# Shaping a minibinder against a sensor of an ECF-type sigma factor

The target is a sensor of an ECF-type sigma factor, or possibly one domain of that protein. Its site is mostly helical and mixes hydrophobic side chains with many arginines and lysines.

Target sequence: MNNFVKYIILTLLIVAGAKAYSQPPASFRNSKGNFSPYKKIETARENYIDRQLDLSDDESAKFWPLYRQYSQEINSVRKLKRQNMLNNRSKDQIDKDLLYDQQLVDIKRKYTQEFSKILPQAKVNLVFRSESEFRDELIKIYRERGTPD

Starting sequence of the 89-residue minibinder: SEEEEREQLARDLVELFFYVLDQFEDEYSDESFEKVAYLFLSVYARENGYKIVEADISKLSLRVAASDEDDDGDDGDSFYVNLSDFLNQ

All structures and binding outcomes here are computational estimates, and none has been measured. Each step makes one or two swaps in the parent sequence, meaning the best design so far.

## The two binder helices

Probably, S32R leaves the binder holding the target about as tightly as before. Position 32, on helix 2, makes no stable target contact as either serine or arginine. A few contacts shift elsewhere, and the parent sequence stays as it is.

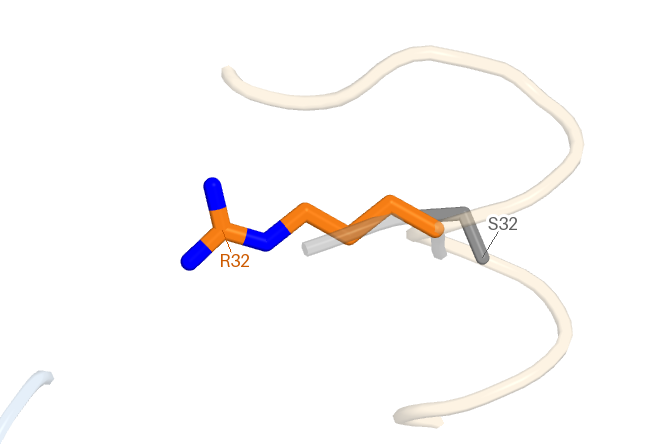
S32R is shown with the old side chain gray and the new one orange; target residues, blue in close-ups, are too distant to appear here. In every panel, a dashed line is a polar contact in that particular model; the text follows the consensus of the predictions, so the two can differ.

The E25D/V36E variant is predicted to bind far less tightly than the parent sequence. On helix 1, Glu25 grazes target Lys81 and Met85, while the shorter Asp25 has no lasting partner. On helix 2, Val36 rests against target Ile139, whereas Glu36 forms a salt bridge with target Arg143. Binder Gln23 also loses its hydrogen bonds to the target. Trading a hydrophobic contact for a charge may be costly, but the two swaps cannot be separated, and neither is kept.

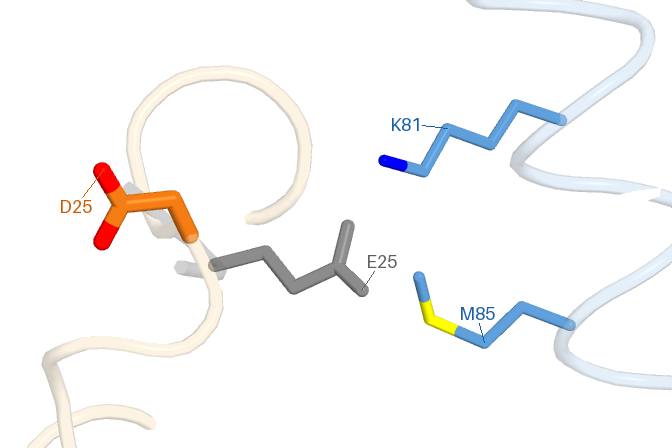
E25D is shown beside target Lys81 and Met85.

For E15D/S32R, the prediction is that binding improves. Glu15, on helix 1, hydrogen-bonds to target Ser36. Asp15 keeps that bond, nestles against target Pro37 and Tyr38, and adds a hydrogen bond to the Tyr38 backbone. Binder Phe18 and Asp22 also gain contact with Tyr38, although Gln23 again loses its hydrogen bonds. Since S32R alone changes little and Arg32 still lacks a stable partner, the likely contributor is Asp15, whose shorter side chain may let the helix sit closer. Both swaps enter the parent sequence.

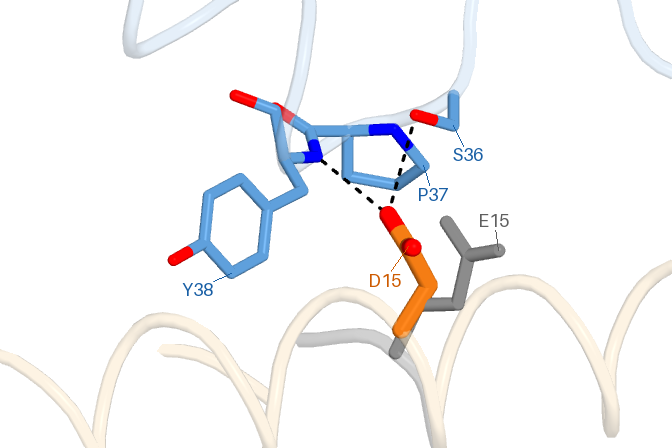
E15D is shown with target Ser36, Pro37 and Tyr38.

Predicted affinity with F40H is severely compromised. Phe40, on helix 2, lies against target Leu138, Ile139 and Tyr142. The variant cannot be placed reliably on the target, so its contacts are unknown. A smaller, more polar ring plausibly suits this hydrophobic patch poorly, and Phe40 stays.

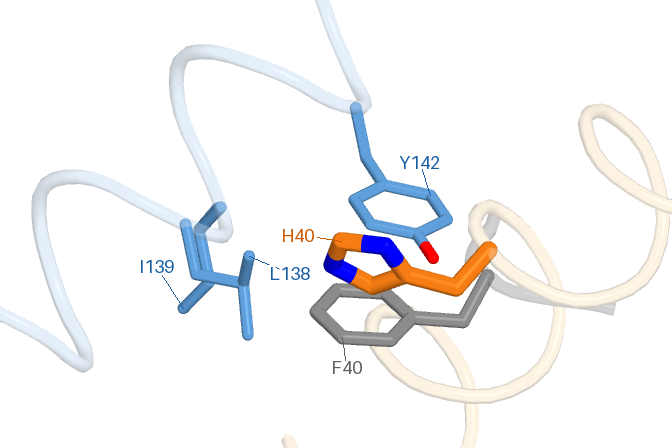
F40H is laid onto the pose of the parent sequence, with target Leu138, Ile139 and Tyr142.

E25R probably leaves the binder gripping the target more tightly. Both Glu25 and Arg25 lean on target Met85, so the contacts do not explain the gain. One possibility is that a positive charge is welcome because neighboring binder Asp26 lies near target Asp97 and Asp101. Arg25 joins the parent sequence.

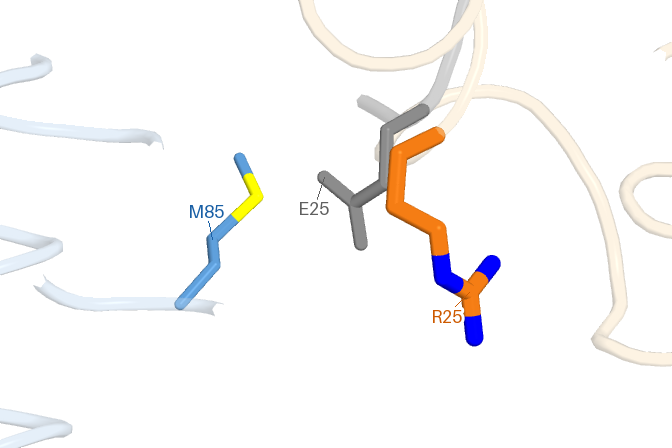
E25R is shown next to target Met85.

## Around target Lys81 and Arg82, and along helix 2

The F18K/L21Y variant is expected to bind about as tightly as the parent sequence. On helix 1, Lys18 preserves the contacts of Phe18 with target Tyr38 and Arg82, though it brings a like charge near that arginine. Tyr21 keeps the contacts of Leu21 with target Arg82 and Met85 but loses Leu86. New packing by binder Phe86 and Leu87 may offset these costs. Neither swap is kept.

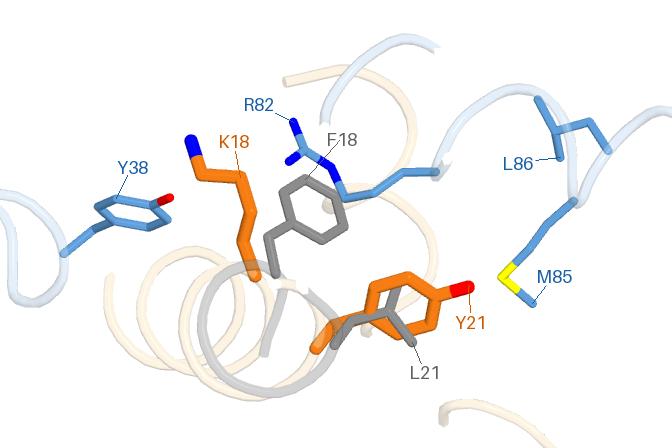
F18K/L21Y is shown with target Tyr38, Arg82, Met85 and Leu86.

With D26N, modelled binding holds. Asp26, on helix 1, forms a salt bridge with target Lys81 but sits near the negative charges of target Asp97 and Asp101. Neutral Asn26 only brushes Lys81 and Asp101. An attraction and a repulsion disappear together and may roughly cancel. The parent sequence retains Asp26.

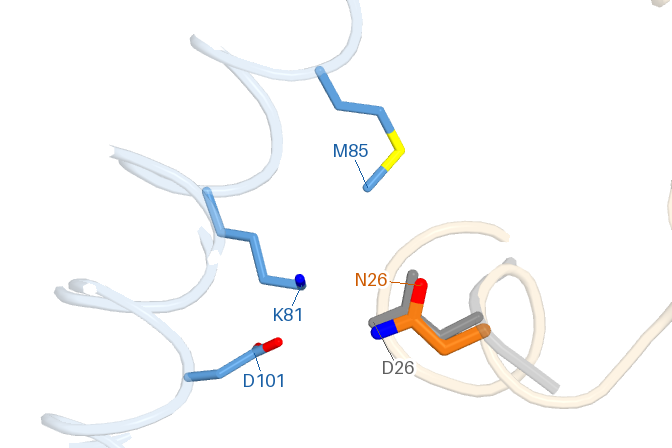
D26N is shown with target Lys81, Met85 and Asp101.

Computed affinity for F18Y/E47S is essentially unaltered. Tyr18 lies against target Tyr38 and Arg82, as Phe18 does. On helix 2, Ser47 gives up the salt bridge from Glu47 to target Arg145 and touches target Ile14 instead, while binder Arg46 loses its hydrogen bond to the Arg145 backbone. These polar links may be worth little, as is common where water competes for them. The pair is not carried forward.

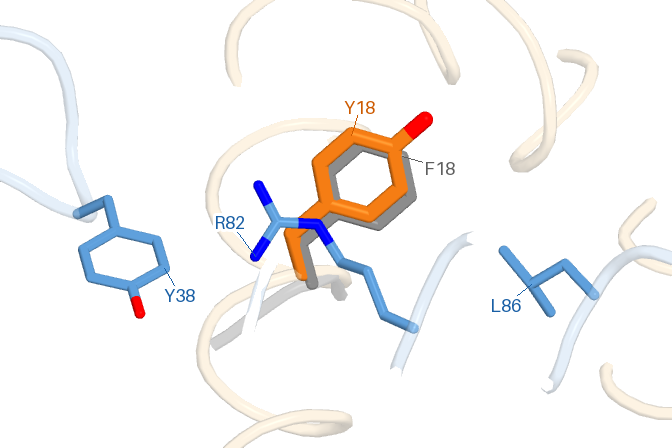
F18Y is shown with target Tyr38, Arg82 and Leu86.

E5H/L39I is predicted to leave the binder attached about as tightly. On helix 1, Glu5 has no regular partner, and His5 merely skims target Lys32. On helix 2, Ile39 meets target Tyr142 and Arg143 just as Leu39 does, suggesting that either hydrophobic shape fits. The parent sequence is unchanged.

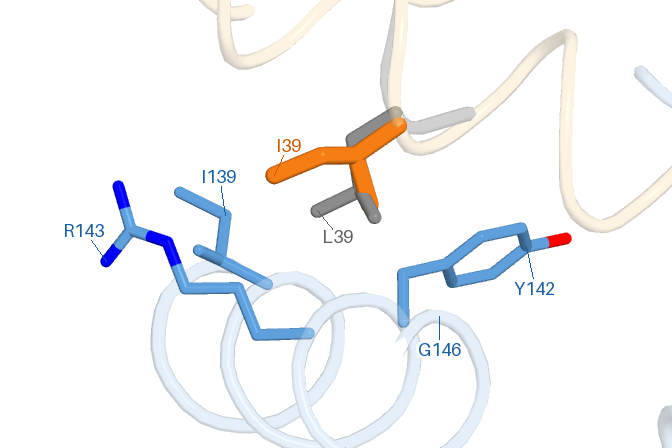
L39I is shown with target Ile139, Tyr142, Arg143 and Gly146.

## Helix 1 against target Tyr38

The D22N/Q23L variant is modelled as binding less tightly than the parent sequence. Binder Asp22 hydrogen-bonds to target Tyr38, packs against it and Arg78, and forms a salt bridge with target Arg82. Asn22 makes only a backbone hydrogen bond to Arg78. Leu23 keeps the contact of Gln23 with target Arg135 and adds Phe134, while nearby packing rearranges. The missing carboxylate is a plausible cause, but this step does not isolate it. Both swaps are dropped.

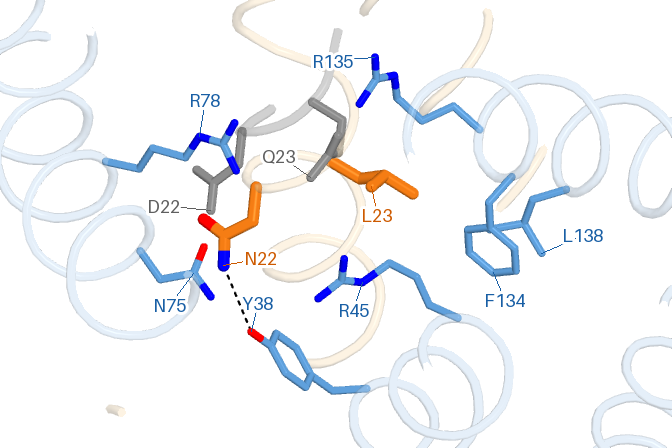
D22N/Q23L is shown with target residues including Tyr38, Arg78, Phe134 and Arg135.

For D22F, computed binding worsens greatly. The ring touches target Arg78, Lys81, Arg82 and Met85, but cannot replace the hydrogen bond or salt bridge of Asp22. The binder shifts, and its Asp15 loses the hydrogen bonds to target Ser36 and Tyr38. Together with the previous step, this suggests that the position needs a small, negatively charged side chain more than extra packing. Asp22 stays.

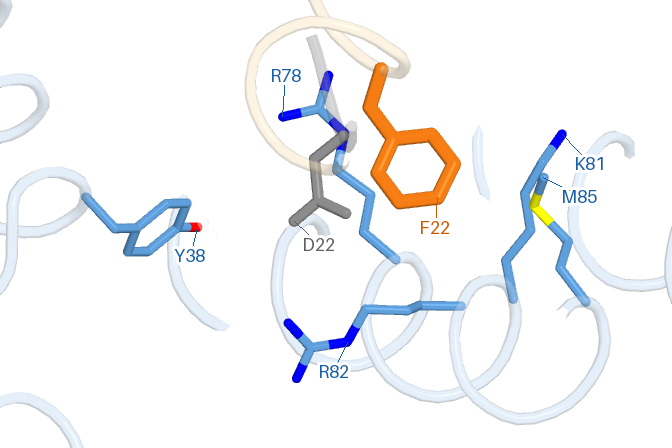
D22F is shown with target Tyr38, Arg78, Lys81, Arg82 and Met85.

Expected affinity for Y19F/Y50F is about the same. Like Tyr19, binder Phe19 sits against target Tyr38, Ile41 and Leu138, so the ring seems sufficient without its hydroxyl. Position 50, on strand 1, has no persistent target contact with either residue. Neither swap is adopted.

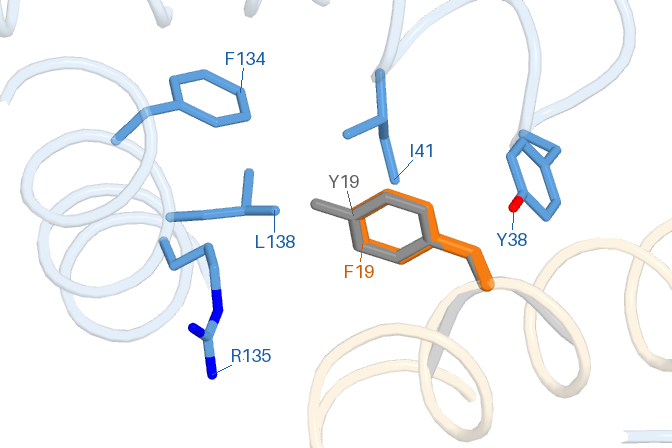
Y19F is shown with target residues including Tyr38, Ile41 and Leu138.

## The connecting loop and its flanking helices

Y28R probably leaves the binder holding the target less tightly. Tyr28, in the loop between the helices, lightly touches target Ile139, and Arg28 finds no stable partner. Elsewhere, binder Gln23 loses contact with target Arg135 and binder Asp26 loses its salt bridge, although binder Val36 and Arg46 gain contacts. The faint direct contact hardly explains the decline, so the tyrosine may help shape the loop. It is retained.

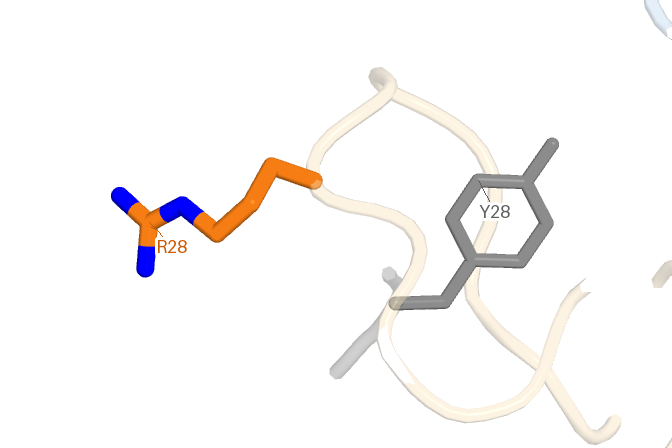
Y28R is shown with the old binder laid onto the new pose and no target residue near enough to draw.

The E5A variant is predicted to bind about as tightly as the parent sequence. Neither Glu5 nor Ala5 engages the target consistently, which fits the tolerance seen with histidine here. Binder Leu87 loses contact with target Leu86 at no apparent cost. The swap is not kept.

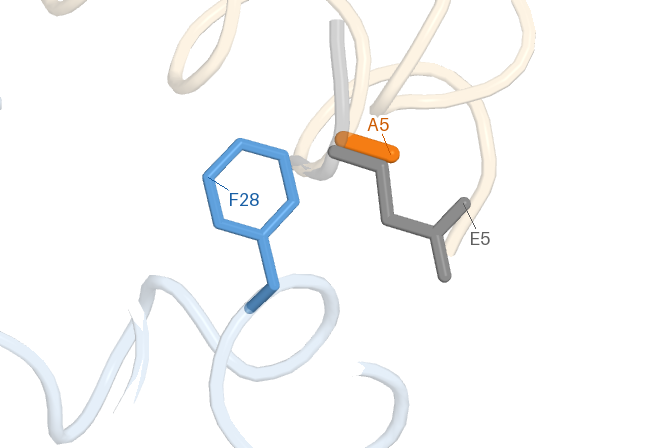
E5A is shown with target Phe28.

In the case of R46A, predicted binding holds. Arg46, on helix 2, hydrogen-bonds to the backbone of target Arg145 and rests on Gly146, while Ala46 does neither. As with F18Y/E47S, polar links to this end of the target helix appear dispensable. The parent sequence keeps Arg46.

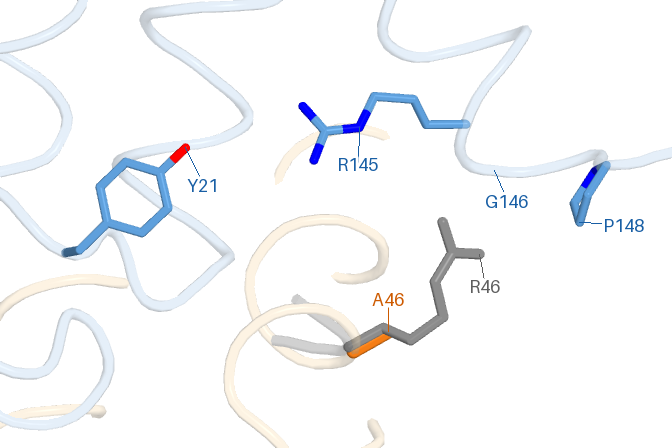
R46A is shown with target Tyr21, Arg145, Gly146 and Pro148.

Modelled affinity for L21Q is largely unaltered. Leu21, on helix 1, touches target Arg82, Met85 and Leu86, and Gln21 retains all but Met85. Its methylene groups may supply enough packing, consistent with the earlier tolerance of tyrosine. The swap is not carried forward.

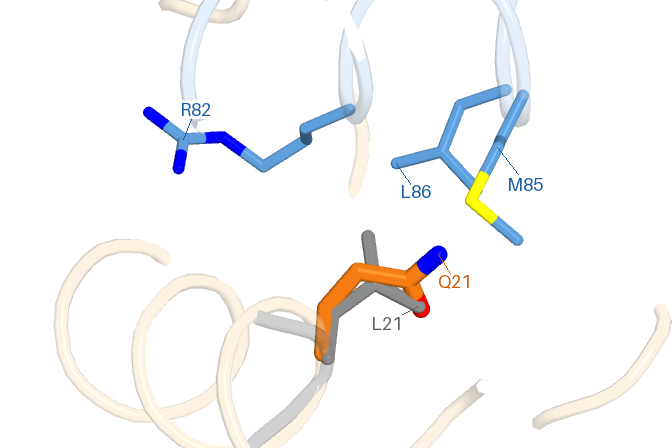
L21Q is shown with target Arg82, Met85 and Leu86.

## The whole interface

The best design overall is E15D/E25R/S32R. It is predicted to bind far better than the starting sequence, and its interface is modelled with confidence.

Final sequence: SEEEEREQLARDLVDLFFYVLDQFRDEYSDERFEKVAYLFLSVYARENGYKIVEADISKLSLRVAASDEDDDGDDGDSFYVNLSDFLNQ

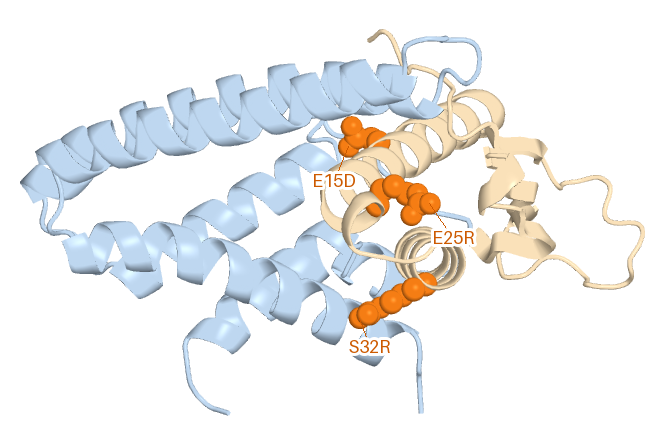
The final complex is shown with the target pale blue, the binder pale orange and the side chains changed by E15D/E25R/S32R as orange spheres.

The predictions favor a binder with two short acidic side chains on helix 1: Asp15 for target Ser36 and the Tyr38 backbone, and Asp22 for target Tyr38 and Arg82. They also favor the hydrophobic ring of Phe40 against target Leu138, Ile139 and Tyr142. For less certain reasons, they prefer arginine to glutamate at binder position 25, and tyrosine to arginine at 28.

Binder positions 18, 19, 21 and 39 supply packing and accept the alternatives tried, though only aromatic residues are examined at 19 and aliphatic ones at 39. Positions 5, 32, 46, 47 and 50 appear to matter little. The swaps to avoid, by these predictions, are a bulky ring at 22, histidine at 40 and arginine at 28, along with the pairs D22N/Q23L and E25D/V36E.